Biochemist: The target is the quinol monooxygenase YgiN, with this sequence: MPVAVIGQFRLPPERLTEARGAMERVVTATLGEAGCLAYSYAEDVLDPGLIRVSELWESRAHLAAHFAAPHMARWQEERAALGLTGRQVTAYELGAAEAL

The starting design is a 93-residue minibinder: SEEEIKEYKEEILRVIGEGGKIIKELAEDKDITEEEREELDEIAEEFGEGAMLYYTLVEAGVATEEKLRKILEKLRELKRELEELRREVERRR

A model of the two together, with the target as the first chain:
């Protein structure tokens, strides 16, 4: 059963340029994982420092393997050093997809 | 001690990596049955929660030796369950 993850986190606005490299690395590595259908971090145009998270995974097991991946351990260290706060993410199991 | 905490952290990361590899292998296995996939999803969810707890405690600076030991014990237990599931799939071939 496919899984969507929707969420957000906050980075200090003055460190966003520095943080973009770390975010590019984790997003790029995650997009290469088995079962990753979509993975993105997006800066909110109205709220400097607010990063929107959206992900799609083929299954719960694929998402769990993602949490155990080495690039996620590295990202955890990097985001802590960058002052990340307010991380809130929620996983939703999805039914059949329907194009609109 | 700080050295024991460091050793627990290193071991936890190793177990996380090893369990994650097994989860990936089974999630991609074309011979896994629907029942086995459901079992995998349940074990993998608990394993991911344990990894997330570890990262949360470390990020918050409250990862005591006792908390790390409990996380490691749980992750090892779940890894053993993953290994058994993998063995069951392999025996069926």

Where does it sit on the target?

Structural biologist: Its first two helices lie against a mostly helical, alanine-rich surface running from target R60 to R79, with the loop residue A34 alongside. Every structure and outcome here comes from prediction, and none has been measured.

Biochemist: How does E28I, in binder helix 1, fare?

Structural biologist: It ranks worse than the start, which stays as the reference, meaning the best design so far. Binder E28 rests against target A34, but isoleucine gives no reliable model of the complex, so there are no new contacts to interpret.

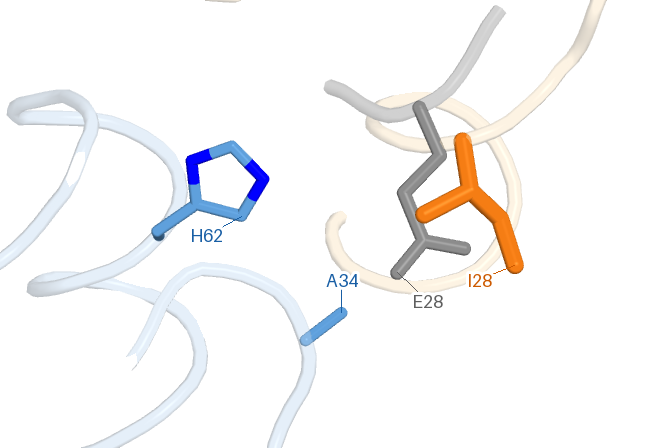
E28I beside target A34 and H62, with the old side chain gray, the new one orange and target residues blue. Here and below, any dashes link polar atoms that lie close in one sampled model; a bond that most other predictions lack is treated as absent in the text.

Biochemist: What about E45K, in helix 2?

Structural biologist: That design is expected to be a far stronger binder and becomes the reference. Binder E45 forms a salt bridge with target R60. Lysine still lies against R60, now pairing like charges, and binder I23 gains contact with target A64. Charge alone would suggest a loss, so these contacts don't readily explain the gain.

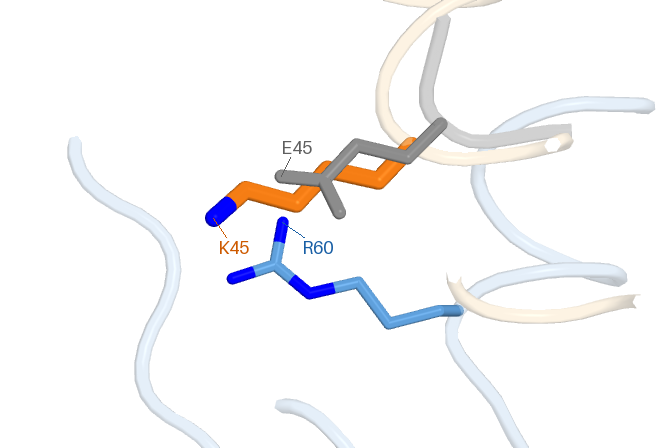
E45K with target R60.

Biochemist: And G17F, in helix 1?

Structural biologist: It ranks better and is carried forward. Glycine only grazes target A68, whereas phenylalanine reaches target A69, P70 and A73. Covering that nonpolar patch probably helps, although binder I23 loses its contact with target A64.

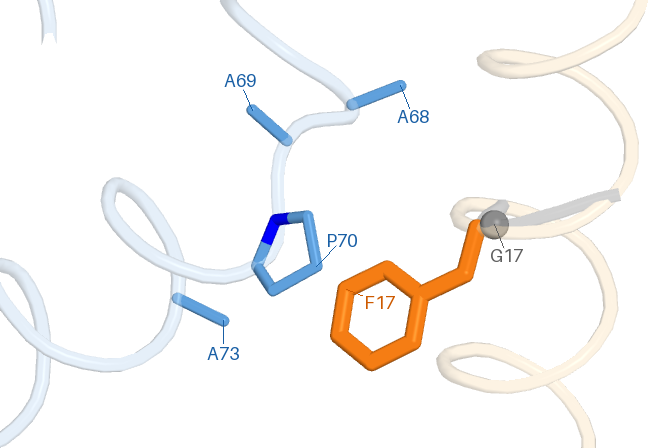
G17F with target A68, A69, P70 and A73.

Biochemist: What does L40M do in helix 2?

Structural biologist: The design ranks far worse, so leucine stays. Both side chains meet target A61, but neighbouring binder D41 loses its contact with target R60 and its hydrogen bond to the A61 backbone. Methionine's different shape may disturb how this part of the helix sits.

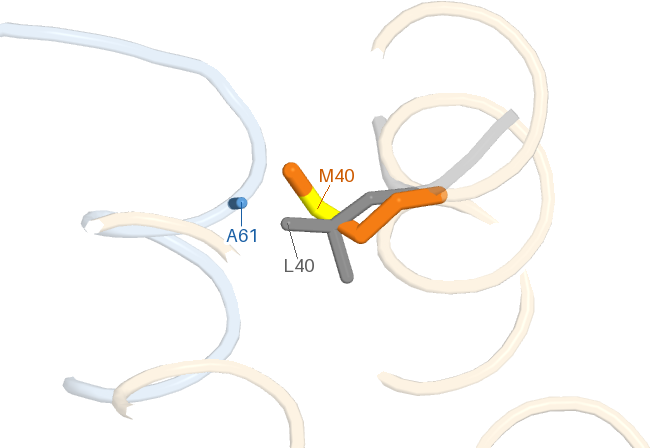
L40M with target A61.

Biochemist: A turn along that helix, how does A44S compare?

Structural biologist: It ranks about the same, and the reference keeps alanine. Either residue sits against target A61, which suggests there is room for a small hydroxyl group.

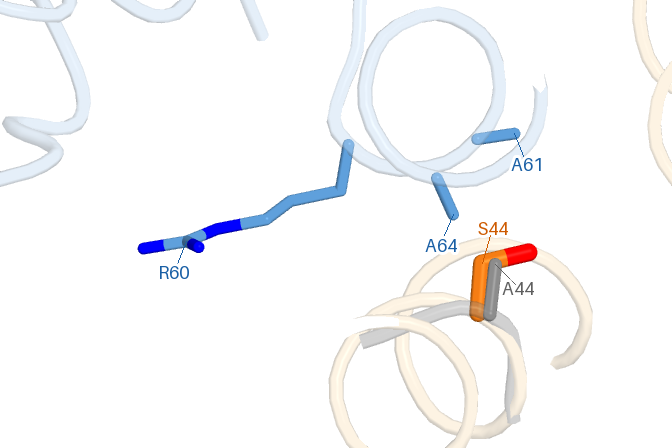
A44S with target R60, A61 and A64.

Biochemist: And A44D at the same position?

Structural biologist: A far weaker binder is expected, and the swap is dropped. Alanine's contact with target A61 gives way to an uncertain pose. Since serine is tolerated, the likely trouble is aspartate's charge or extra size next to a nonpolar surface.

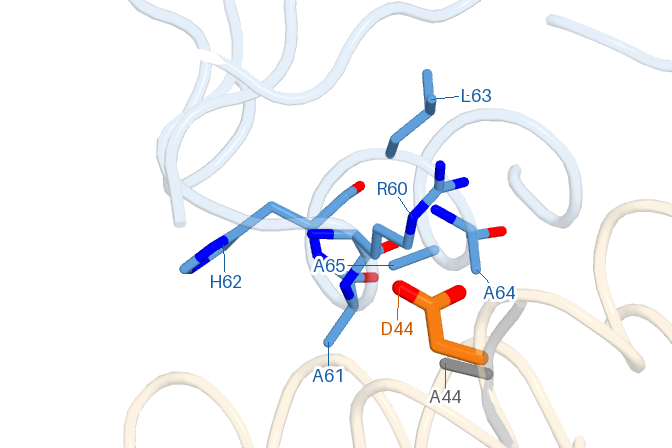
A44D laid onto the reference pose, with target R60, A61, H62, L63, A64 and A65.

Biochemist: What happens with K45Y?

Structural biologist: It ranks far worse, so lysine remains. Tyrosine keeps the contact with target R60 and removes the like-charge pairing, so again the contacts don't account for the result. Lysine outranks both an acidic and an aromatic residue here.

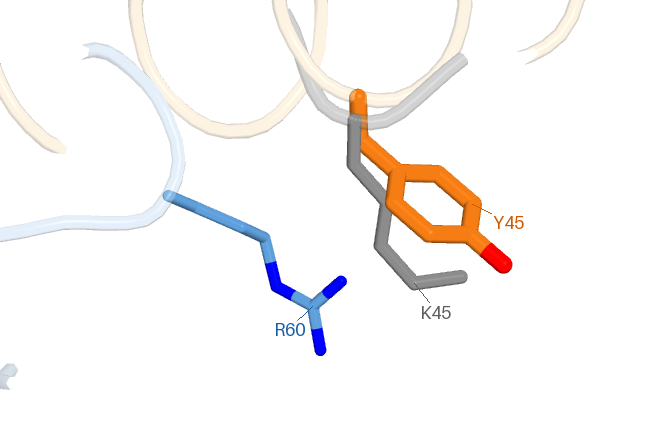
K45Y with target R60.

Biochemist: How about L40Y?

Structural biologist: This design ranks far worse and is set aside. Leucine fits against target A61, while the tyrosine variant cannot be placed with confidence. Taken with methionine, that suggests the position favors leucine's compact, branched shape over a longer or bulkier one.

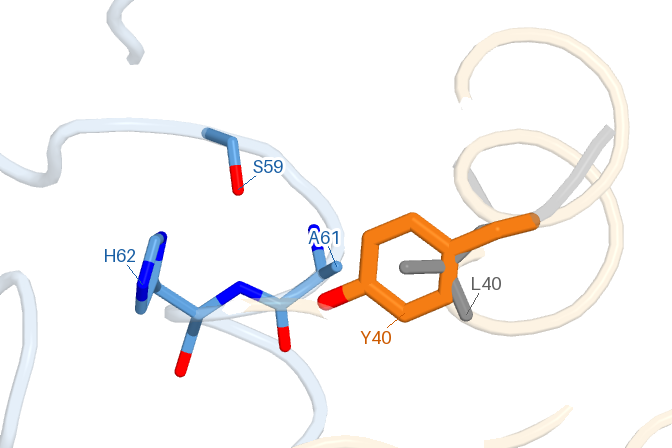
L40Y laid onto the reference pose, with target S59, A61 and H62.

Biochemist: Further along helix 2, what comes of M52Q?

Structural biologist: It is expected to be a stronger binder, making it the new reference. Methionine and glutamine both lie against target F67. Glutamine offers similar reach with a polar tip, which might suit a partly exposed spot, but the unchanged contact leaves the reason open.

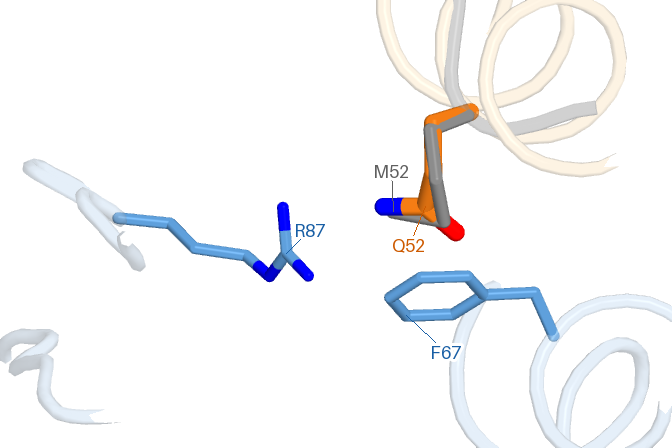
M52Q with target F67 and R87.

Biochemist: And L13V, back in helix 1?

Structural biologist: That ranks worse, so leucine is retained. It just brushes target A73, and the shorter valine has no consistent contact with the target. Lost reach may matter, as may valine's lower tendency to form a helix.

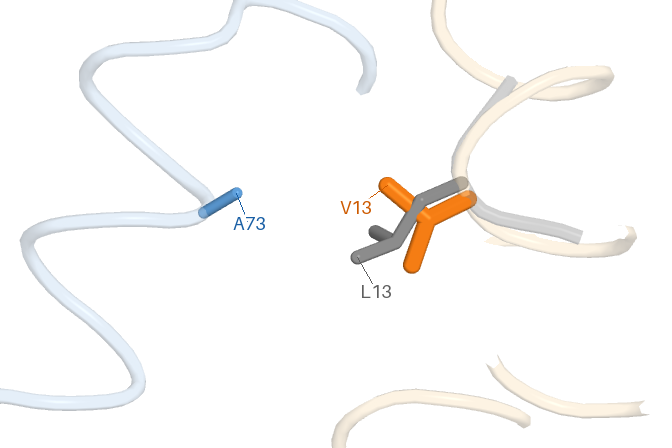
L13V with target A73.

Biochemist: Where does E59Q, in helix 2, come out?

Structural biologist: It is expected to be a far weaker binder and isn't kept. Binder E59 lies along target R79 and forms a salt bridge with it. Glutamine only skims target Q76, R79, A80 and L84. The two side chains are nearly the same size, which points to the missing negative charge.

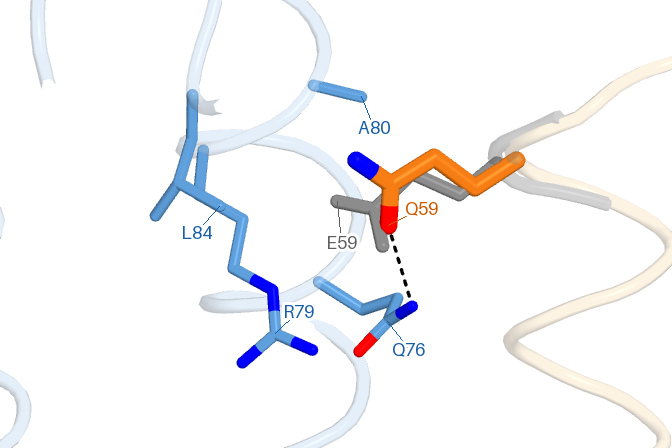
E59Q with target Q76, R79, A80 and L84.

Biochemist: What about I16M, in helix 1?

Structural biologist: The design ranks better and takes over as the reference. Methionine keeps isoleucine's contact with target A68. Elsewhere, binder F47 now meets A68 too, and binder Y55 gains hydrogen bonds to the backbone of target F67 and A73. The flexible, unbranched side chain may let both helices settle more closely onto the target.

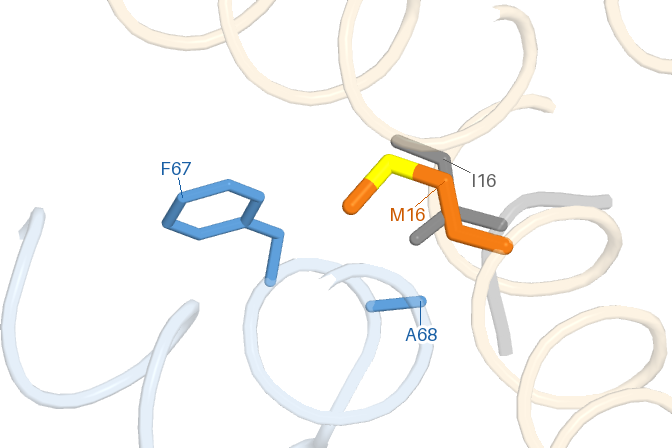
I16M with target F67 and A68.

Biochemist: How does E59D compare?

Structural biologist: It ranks about level, and glutamate stays. Aspartate preserves the salt bridge with target R79 and hydrogen bonds to target Q76, which glutamate simply rests against. Binder Q52 gains a hydrogen bond to target R87, while binder F47 loses target A68 and binder Y55 loses its bond to the target F67 backbone. Those changes may offset each other. Given the glutamine result, charge seems to matter more than length here.

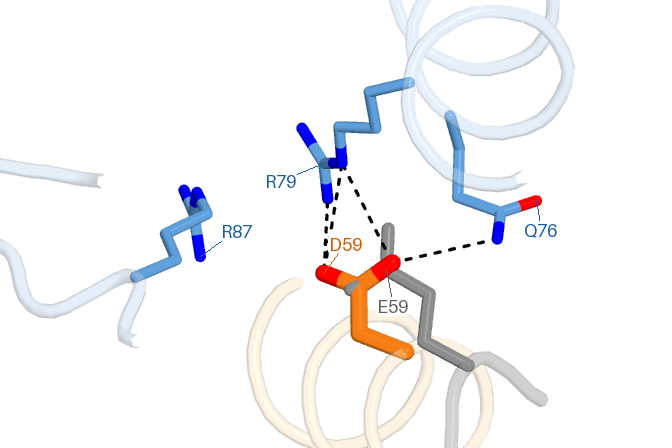
E59D with target Q76, R79 and R87.

Biochemist: And E28F?

Structural biologist: It ranks far worse, leaving the reference as it is. There, binder E28 touches target A34 and hydrogen bonds to target H62, despite the like charge of target E58 nearby. Phenylalanine contacts A34 and H62 but cannot make that bond. Since isoleucine also ranks worse, this position appears to prefer a polar side chain.

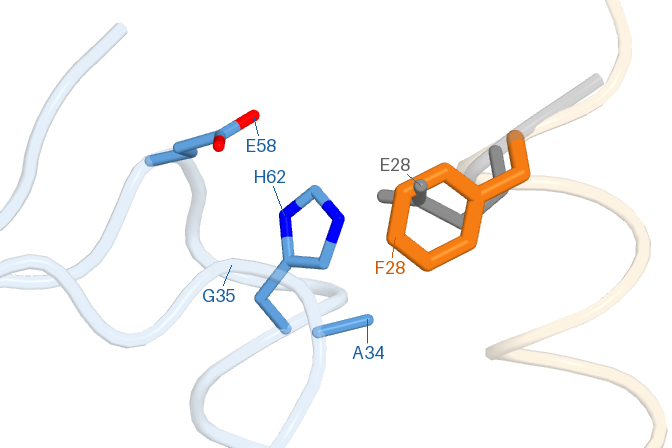
E28F with target A34, G35, E58 and H62.

Biochemist: What does A60E do in the binder's helix 2?

Structural biologist: Predicted binding is essentially unchanged, and the swap isn't adopted. Neither residue makes a lasting contact with the target, which probably explains the indifference.

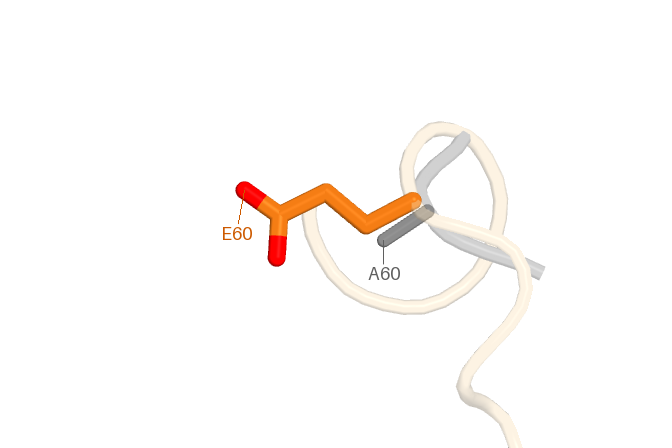
A60E on the binder, with no target residue close enough to be drawn.

Biochemist: How about K24R, in helix 1?

Structural biologist: The ranking is much the same, so lysine stays. It lies against target A34 and A65, which arginine touches only lightly. Either those contacts contribute little, or another long, positive side chain is an adequate substitute.

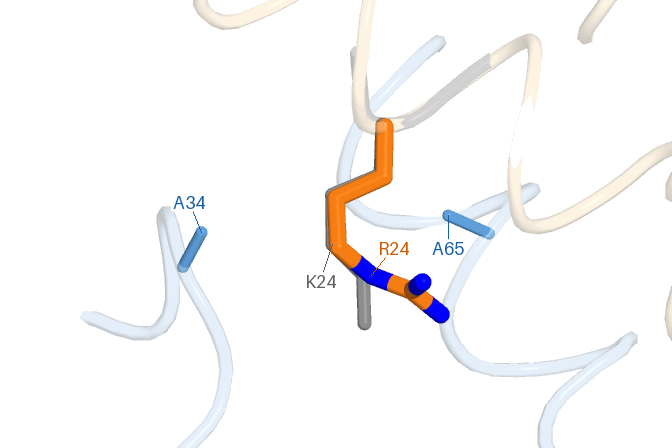
K24R with target A34 and A65.

Biochemist: And F17P?

Structural biologist: It ranks on a par with the reference, which keeps phenylalanine. Proline gives up target A69 and A73 but still meets target P70. Proline often strains a helix, yet no net cost shows here. Both residues reach P70 and glycine doesn't, so that may be the contact that counts.

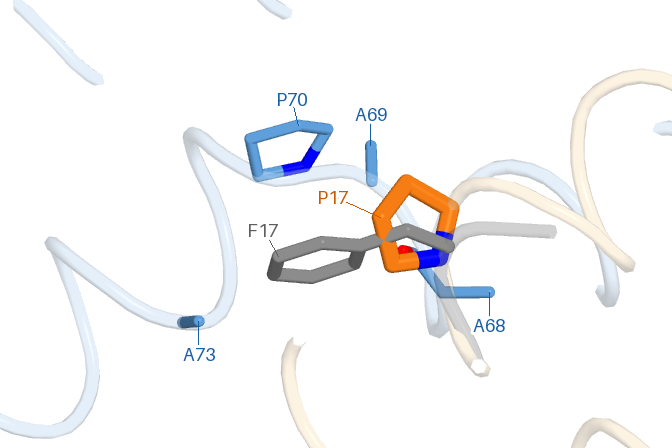
F17P with target A68, A69, P70 and A73.

Biochemist: Which design is best overall?

Structural biologist: The one carrying E45K, G17F, M52Q and I16M. It ranks far better than the start, and its interface is predicted with confidence. Its sequence is: SEEEIKEYKEEILRVMFEGGKIIKELAEDKDITEEEREELDEIAKEFGEGAQLYYTLVEAGVATEEKLRKILEKLRELKRELEELRREVERRR

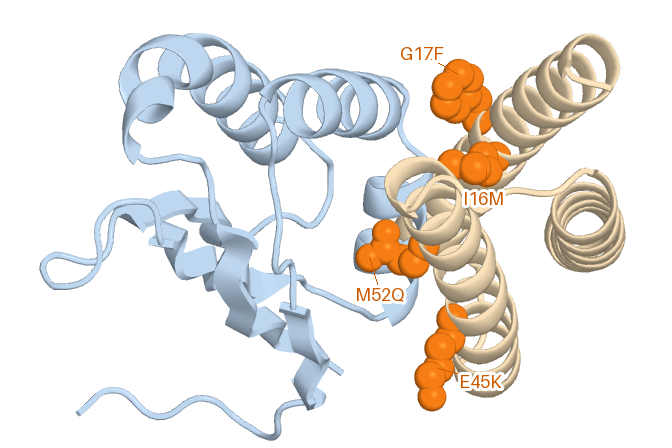
The whole final complex, with the target pale blue, the binder pale orange and the side chains that differ from the start as orange spheres.

Biochemist: So what does this target want from a binder?

Structural biologist: The predictions favor nonpolar cover for its alanine-rich surface. On helix 1, that means methionine at 16 against target A68, and phenylalanine or proline at 17 against target P70. On helix 2, it means leucine at 40 and a small, uncharged residue at 44, both against target A61. Binder I23, A27, F47 and A51 add to the packing, though no swap tests them.

Around that surface, they favor polar binder residues: glutamate at 28 for target H62, glutamine at 52 against target F67, an acid at 59 for target R79, and lysine at 45 despite its closeness to target R60. Binder D41 and Y55, also untested, supply hydrogen bonds to the target backbone. Binder positions 24 and 60 tolerate the swaps tried.

The predictions argue against shortening binder L13 to valine, leaving glycine at 17, putting hydrophobic residues at 28, using longer or bulkier ones at 40, placing aspartate at 44, choosing glutamate or tyrosine at 45, and removing the charge at 59.